The target is a bacterial arsenate reductase, an enzyme that reduces arsenate to arsenite. The site considered here is a largely nonpolar helical surface bordered by loops that carry polar and charged side chains.

Target sequence: MNVTLWHNPGCGSSKNALDYLRDKGIEPTIYLYLKEKPDAAVLTQILTQLKAKPSDILRPKEKLGEDLGLYAEGVPEETILAAMAANAKLIQRPVAITDKGAVIARPKTKIDEIL

Starting binder, a nanobody (VHH): QVQLQESGGGLVQPGGSLRLSCAASGFTEDDYTDNWVRQAPEKGLEWVSAIDDDTGPPYYKDSVKGRFTVSRDNAKNTLYLQMNSLKPEDAAQYYCAKVRIDDDDYTIYRGQGTQVTVSS

The predicted pose of the binder on its target:
């Protein structure tokens, strides 16, 4: 079973998801999205796998999102996508991906849906 | 010490054009994403556009796409926003902001802004 994990080593929830996979004997492929800086095409692809819209993967109540005005009423989905492509810290983590689909691993047990 | 200075704002008629500039000085890193944000009176900040220093395409909020063009001149350390077909809803104080992401944290620098007024 191949699992890709969109991972931030500095994030507790992301580390918990990695540990969860390892406890199941799975070593995921790590995608360091903050360094890789996924563009709009990559984000569109992951949104399709998540069956989600851009606002579903925008980090809520994140200080950068406030500083950039992204939580204002009526911000269009396409605008949120563009902002996340430009500023990767805005993207919710961790994301787990298999051939069965993708999930935001919050809680980490959501990974079971795609194993 | 780092500085961002916006300029090029002013009064313009609906349908008119303005070019905003943001001059940067004192920055030693080159991994900032350059953003334009704006604020109309008694409203919150609104993200407008961004461009990465070295890789990706420019990005725009939906309502300005096709009318605004963000660009940068790295030799002059200057960010630009060309604003065409201006509408009354574009009137705002415009700020440039440099954002650098470091692990699960970030640094942001923002200028004092330049005023854009759209009226007949």
């Amino acid at each position: 079973m191949n699992v890709t994990l969109w991972h931030n080593p500095g994030c507790g929830s992301s580390k918990n998801a990695l540990d969860y996979l390892r406890d199941k004997g799975i070593e995921p492929t790590i995608y360091l999205y903050l360094k890789e800086k996924p563009d709009a095409a990559v984000l569109t692809q992951i949104l399709t796998q998540l069956k989600a819209k851009p606002s579903d993967i925008l980090r809520p109540k994140e200080k950068l999102g406030e500083d950039l005005g992204l939580y204002a009423e009526g911000v269009p989905e396409e605008t949120i996508l563009a902002a996340m492509a430009a500023n990767a810290k805005l993207i919710q983590r961790p994301v787990a991906i298999t051939d069965k689909g993708a999930v935001i691993a919050r809680p980490k047990t959501k990974i079971d849906e795609i194993l | 010490q780092v500085q961002l200075q916006e300029s090029g704002g002013g009064l313009v008629q609906p349908g008119g054009s303005l070019r905003l500039s943001c001059a940067a000085s004192g920055f030693t890193e080159d991994d900032y994403t350059d953003n334009w944000v704006r604020q109309a009176p008694e409203k919150g900040l609104e993200w407008v556009s961004a461009i990465d220093d070295d890789t990706g395409p420019p990005y725009y909020k939906d309502s300005v796409k096709g009318r605004f063009t963000v660009s940068r001149d790295n030799a002059k350390n200057t960010l630009y926003l060309q604003m065409n077909s201006l509408k009354p809803e574009d009137a705002a104080q415009y700020y440039c902001a440099k954002v650098r992401i470091d692990d699960d944290d970030y640094t942001i620098y923002r200028g004092q802004g330049t005023q854009v007024t759209v009226s007949s």

Residues are numbered sequentially along each chain, without an antibody numbering scheme. All structures were modeled, so every effect on binding is a prediction rather than a measurement.

At the start, the binder's framework residue W47 lay against target L68, L70, T79, A82 and A83, while Y59 in CDR2 covered target A82, A85 and A86. The binder's CDR3 reached toward target L64 and K89. Each candidate was made from the best design so far and compared with it.

## Candidate 1: I101E + D103Y

I101E + D103Y, both in CDR3, gave a predicted loss. Binder I101 had rested against target L34 and K89; the glutamate left L34 and hydrogen-bonded to the backbone of target A88 and K89. Binder position 103, previously in marginal contact, gained packing on target P9 and a backbone hydrogen bond with target N8. The new bonds may not have repaid the cost of partly burying a charge.

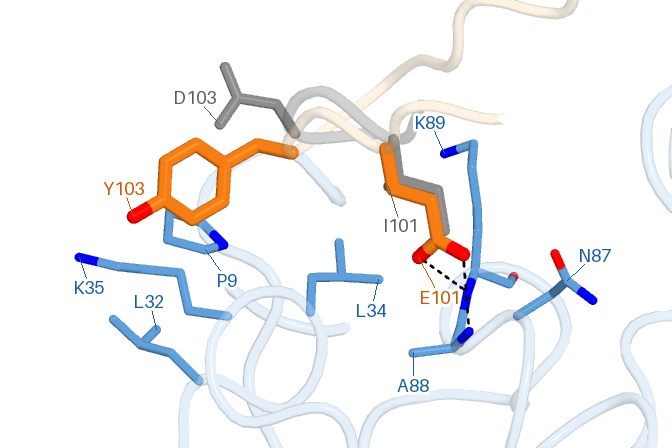
I101E + D103Y near target P9, L34, A88 and K89, with old side chains gray, new ones orange and target residues blue. Each close-up shows one of several predicted models, with close polar atoms joined by dashes; a bond that most other predictions lack is treated as absent in the text.

## Candidate 2: Y59F + D103R

Y59F + D103R underperformed severely in silico. The mutations removed a hydroxyl from the binder ring covering target A82, A85 and A86, and reversed a CDR3 charge near target N8 and L34. No reliable binding arrangement emerged, so the new contacts were unknown and neither mutation could be singled out.

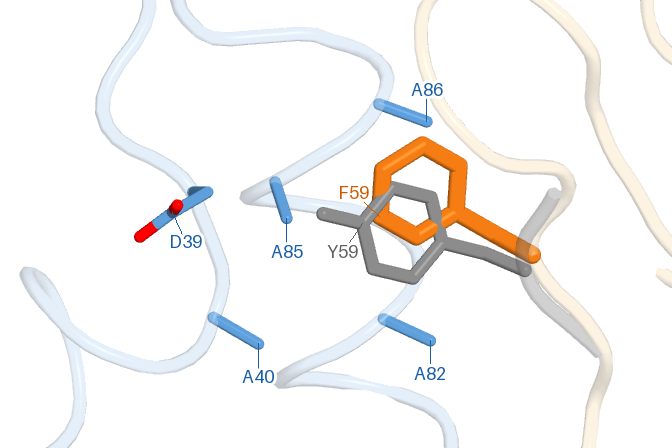
Y59F beside target A40, A82, A85 and A86.

## Candidate 3: D103K + Y106E

With D103K + Y106E, the nanobody was expected to be a much weaker binder. Its Y106 had lain against target K63, L64 and K89, whereas its D103 only grazed the surface. The variant could not be placed with confidence. Losing the ring, or adding positive charge near a target lysine, may have contributed.

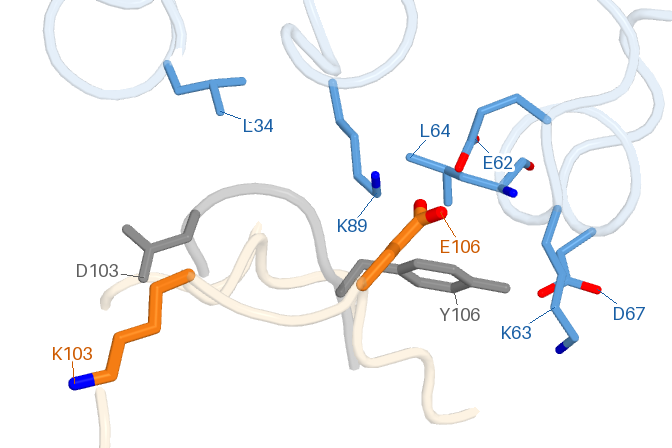
D103K + Y106E laid onto the earlier design's pose, near target L34, K63, L64 and K89.

## Candidate 4: I101E + D105G

A predicted loss followed from I101E + D105G. Binder position 101 again lost target L34 while keeping K89, and binder position 105 only brushed that lysine before and after. Reduced nonpolar contact was one plausible cause. Glycine may also have loosened CDR3, and a flexible loop costs more to order on binding.

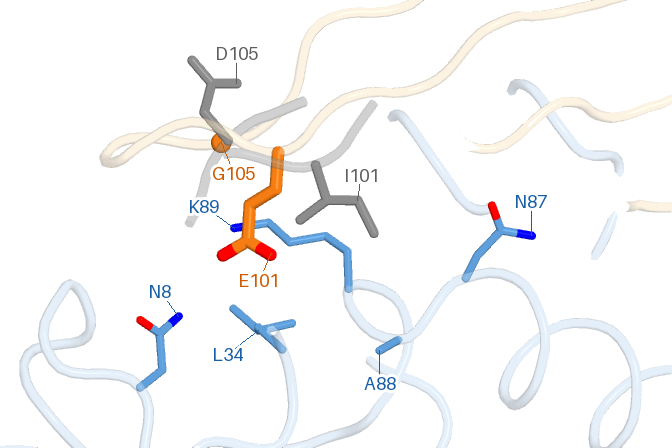
I101E + D105G with target L34, A88 and K89.

## Candidate 5: N35S + Y106W

N35S + Y106W produced a large predicted loss. Binder N35, in CDR1, had touched target L68 and hydrogen-bonded to target N87. Serine might have been too short to do both, and tryptophan too bulky for the tyrosine's place beside target L64. Without a trustworthy model of the complex, both ideas remained conjecture.

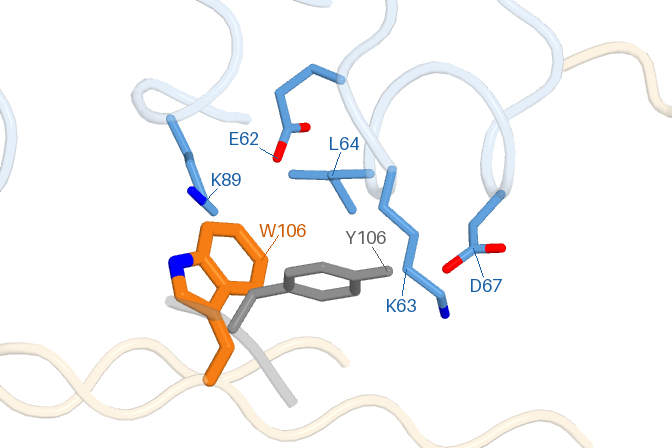
Y106W superimposed on the earlier design's pose, beside target K63, L64 and K89.

## Candidate 6: D30N + P58T

The D30N + P58T variant was expected to be a weaker binder. Neither position, in CDR1 and CDR2 respectively, held a persistent target contact before or after. Elsewhere, binder W47 lost its contact with target L70. Replacing a rigid proline could have shifted the neighboring structure, but direct contacts did not explain the result.

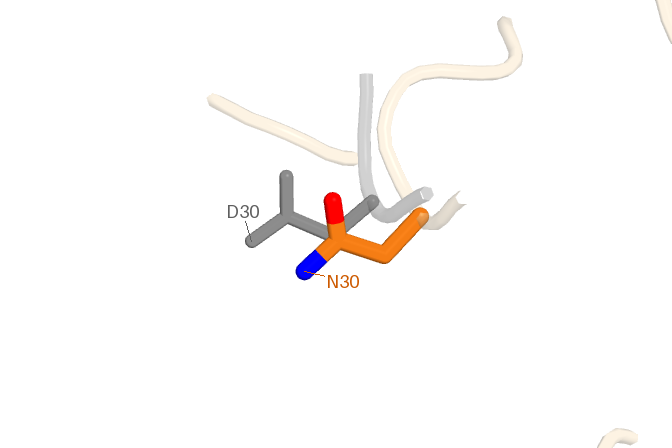
D30N, with no target residue near enough to be drawn.

## Candidate 7: E29S + D105G

E29S + D105G underperformed in silico. Binder position 29, in CDR1, made no lasting contact in either form, and position 105 still only skimmed target K89. Binder Y106 even gained a hydrogen bond to the backbone of target K63, so the contacts offered no explanation. Both candidates containing D105G had lost ground, although neither isolated it.

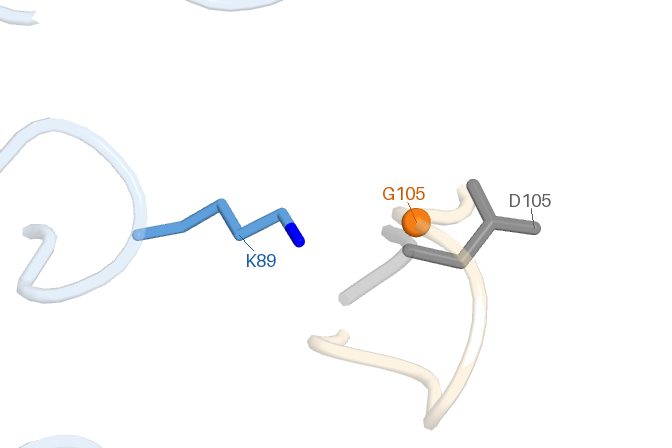
D105G next to target K89.

## Candidate 8: T33W + N35K

For T33W + N35K, the predicted loss was large. Binder T33 had sat at the fringe of target A86 and N87, with binder N35 hydrogen-bonded to the latter. No dependable complex was obtained. Two larger CDR1 side chains may have crowded this area, one of them bringing a charge toward the nonpolar target L68.

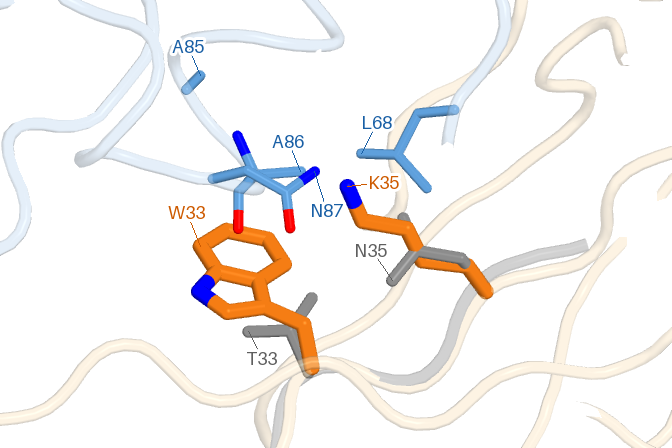
T33W + N35K placed on the earlier design's pose, facing target L68, A86 and N87.

## Candidate 9: T33D + A50P

T33D + A50P was expected to make a far weaker binder. Both original residues had lightly touched target A86, and the variant's position on the target was uncertain. Aspartate may have suited that alanine poorly, while proline, which lacks a backbone NH, could have disturbed the strand leading into CDR2. The starting nanobody remained the best design so far.

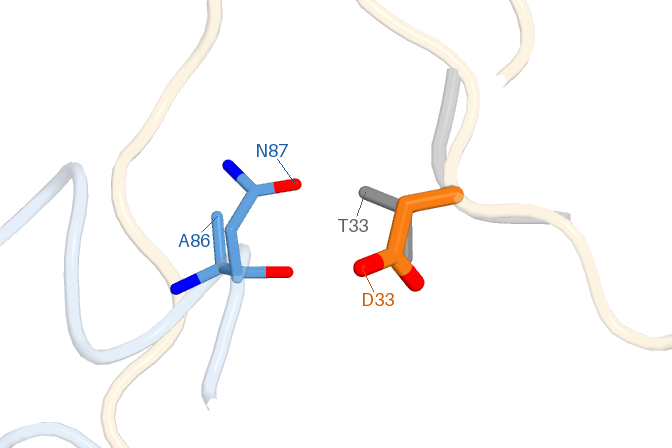
T33D overlaid on the earlier design's pose, near target A86 and N87.

## Candidate 10: D105E + Y106D

D105E + Y106D produced a large predicted gain, and both mutations were carried forward. Where the tyrosine had lain against target K63, L64 and K89, binder D106 kept the L64 contact and formed a salt bridge with target R59, despite the nearby negative charge of target E62.

Binder E105, R100 and D103 each gained a backbone hydrogen bond with target K89, and binder T33 settled against target N87. In exchange, binder I101 left target L34 and K89, and binder D62 lost its hydrogen bond with target T79. CDR3 appeared to have rearranged around the lysine. Since Y106E had fared badly alongside D103K, negative charge at 106 was no guarantee; side-chain length or the surrounding loop probably mattered too.

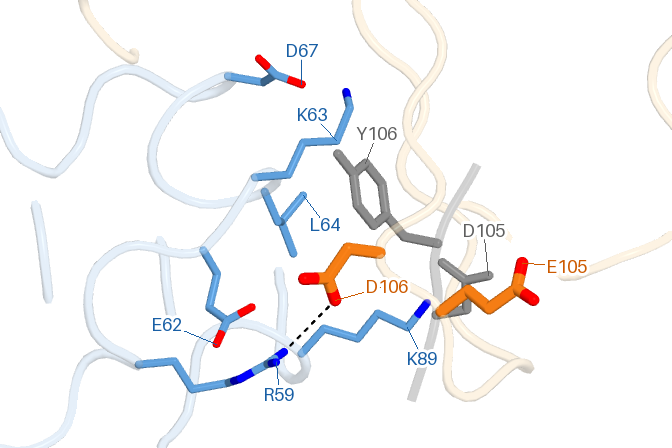
D105E + Y106D among target R59, E62, L64 and K89.

## Candidate 11: I101E + D106Y

I101E + D106Y fell far behind the new best design so far in silico. The restored tyrosine regained its old packing but gave up the salt bridge to target R59. Binder E101 hydrogen-bonded to the backbone of target A88 and K89, and binder D104 paired with target R93, yet binder R100 and D103 lost their backbone bonds with K89. Retaining E105 was therefore not enough to preserve the loop's arrangement in this combination.

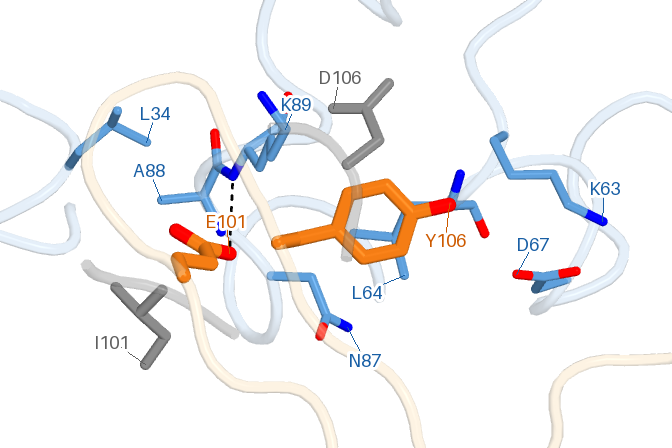
I101E + D106Y near target K63, L64, A88 and K89.

## Candidate 12: R100P + D106N

A large predicted loss came with R100P + D106N. The nanobody adopted a different pose, with its P100 grazing target G10 and its N106 grazing target P9, L32 and K35. Their former bonds to target K89 and R59 were gone. Asparagine resembles aspartate but cannot form a salt bridge, and proline restricts the backbone, so either could have unsettled CDR3.

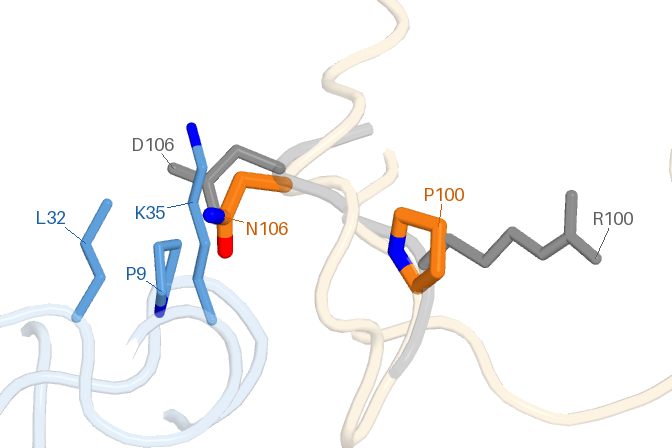
R100P + D106N with the old binder laid onto the new pose, beside target P9, L32 and K35.

## Candidate 13: D104L + D106F

The nanobody carrying D104L + D106F was expected to be a much weaker binder. Its D104 had contacted target G10, and its D106 had paired with target R59. Modeling gave no convincing placement afterward. Two hydrophobic side chains were presumably poor substitutes for carboxylates near the target's basic residues.

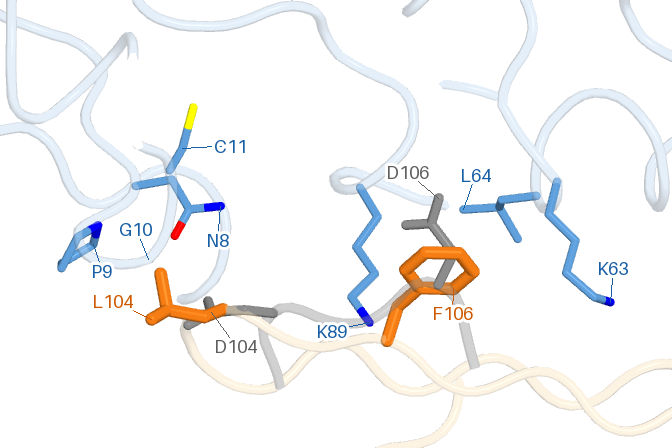
D104L + D106F set onto the earlier design's pose, with target G10, L64 and K89.

## Candidate 14: E105W + T107Y

E105W + T107Y underperformed by a wide margin in silico. Binder E105 had made a backbone hydrogen bond with target K89, which binder T107 scarcely reached. The new contacts could not be established. Even a backbone bond depends on loop shape, which two large aromatic residues might have altered.

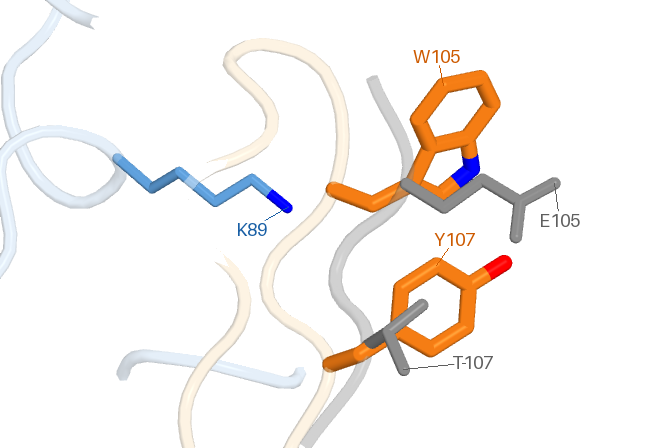
E105W + T107Y on the earlier design's pose, next to target K89.

## Candidate 15: Y59V + V99E

Y59V + V99E led to a large predicted loss. Binder Y59 had covered target A82, A85 and A86 and by now also hydrogen-bonded to the backbone of target A40; binder V99 had touched target L64. No reliable pose was found. Valine probably could not span the alanine patch, and glutamate would have put a charge against leucine.

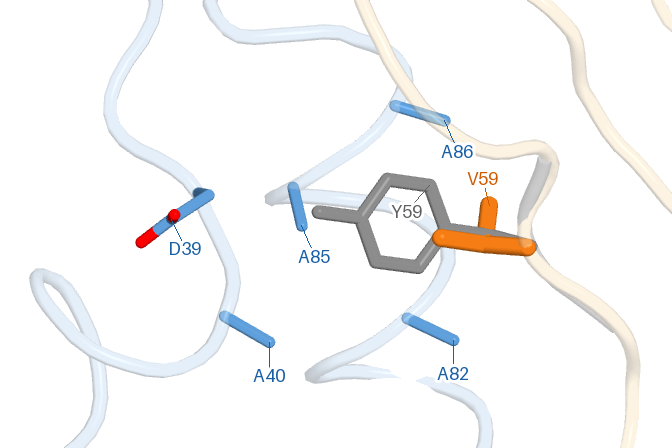
Y59V mapped onto the earlier design's pose, near target A40, A82, A85 and A86.

## Candidate 16: N35G + D103I

With N35G + D103I, a far weaker binder was expected. Glycine removed the binder side chain that met target L68 and N87, and isoleucine removed the charge with which binder D103 now formed a salt bridge to target K89. Either could have mattered, but the modeled complex was too uncertain to interpret.

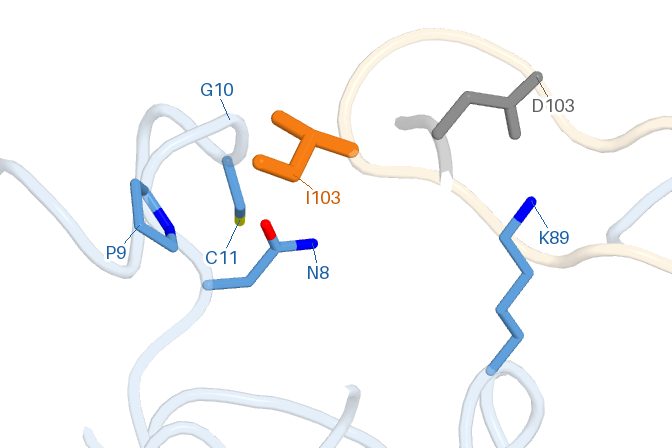
D103I laid over the earlier design's pose, beside target N8, P9, G10 and K89.

## Candidate 17: R100K + I101T

R100K + I101T outperformed the best design so far in silico, and both mutations were kept. Binder K100 retained the arginine's backbone hydrogen bond with target K89. Binder I101 had rested on target K37, whereas threonine only brushed target L34, K37 and K89. These contacts did not account for the gain. A smaller, polar residue may have suited this position, although the two mutations were never separated.

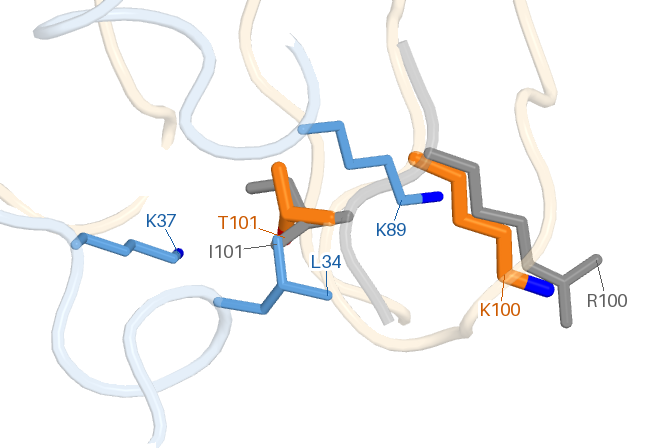
R100K + I101T with target L34, K37 and K89.

## Candidate 18: Y59F + D103M

Y59F + D103M brought a large predicted loss. Binder F59 still covered target A85 and A86, but lost target A82 and the hydrogen bond to target A40. Binder M103 lay against target P9 and L34, giving up both the salt bridge and the backbone bond with target K89. Binder D102 gained a backbone bond with that lysine, while binder T33 lost its hold on target A86. The new contacts apparently could not replace the old ones.

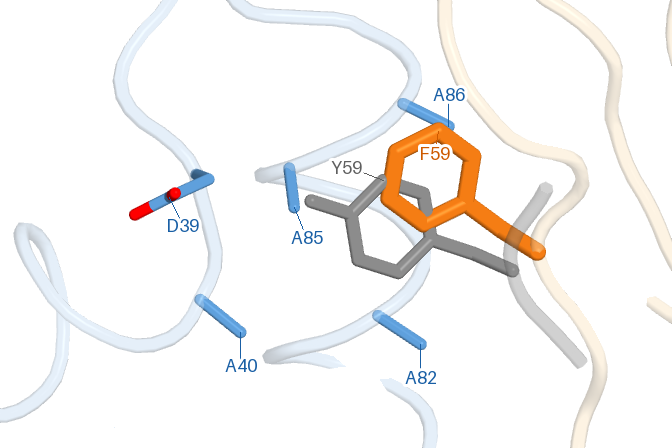
Y59F facing target A40, A82, A85 and A86.

## The resulting design

Candidate 17 was the best overall. It carried R100K + I101T + D105E + Y106D, all in CDR3, and was expected to be a much stronger binder than the start, with a confidently modeled interface.

Final sequence: QVQLQESGGGLVQPGGSLRLSCAASGFTEDDYTDNWVRQAPEKGLEWVSAIDDDTGPPYYKDSVKGRFTVSRDNAKNTLYLQMNSLKPEDAAQYYCAKVKTDDDEDTIYRGQGTQVTVSS

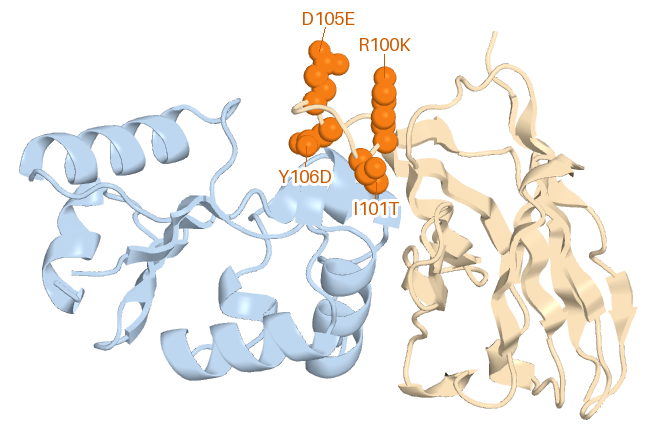
The whole final complex, with the target pale blue, the binder pale orange and side chains that differ from the start as orange spheres.

## What this target wants from a binder

The predictions favored nonpolar cover for the target's helices. Binder W47 and V37 lay on target L68, with W47 also bonding to it backbone to backbone, and binder V99 and I108 met target L64. Of these, only V99 was mutated, so the case for the others rested on contacts. Tyrosine suited binder position 59, offering a ring for the alanines and a hydroxyl for target A40. The modest polar side chains of binder T33 and N35 fitted beside target A86 and N87.

Near the target's basic loop residues, the predictions favored acidic partners: binder D106 for target R59, binder D103 for target K89, and binder D52 and D54 for target K37. They also favored a CDR3 shape that let K100, D103 and E105 make backbone hydrogen bonds with target K89, with a small polar threonine at binder position 101.

Because mutations came in pairs, the warnings about individual residues remained inferences. The predictions disfavored replacing binder N35, Y59 or D103, putting glutamate at 99 or 101, exchanging the acids at 104 to 106 for bulky hydrophobic residues, and introducing glycine or proline into the binding loops.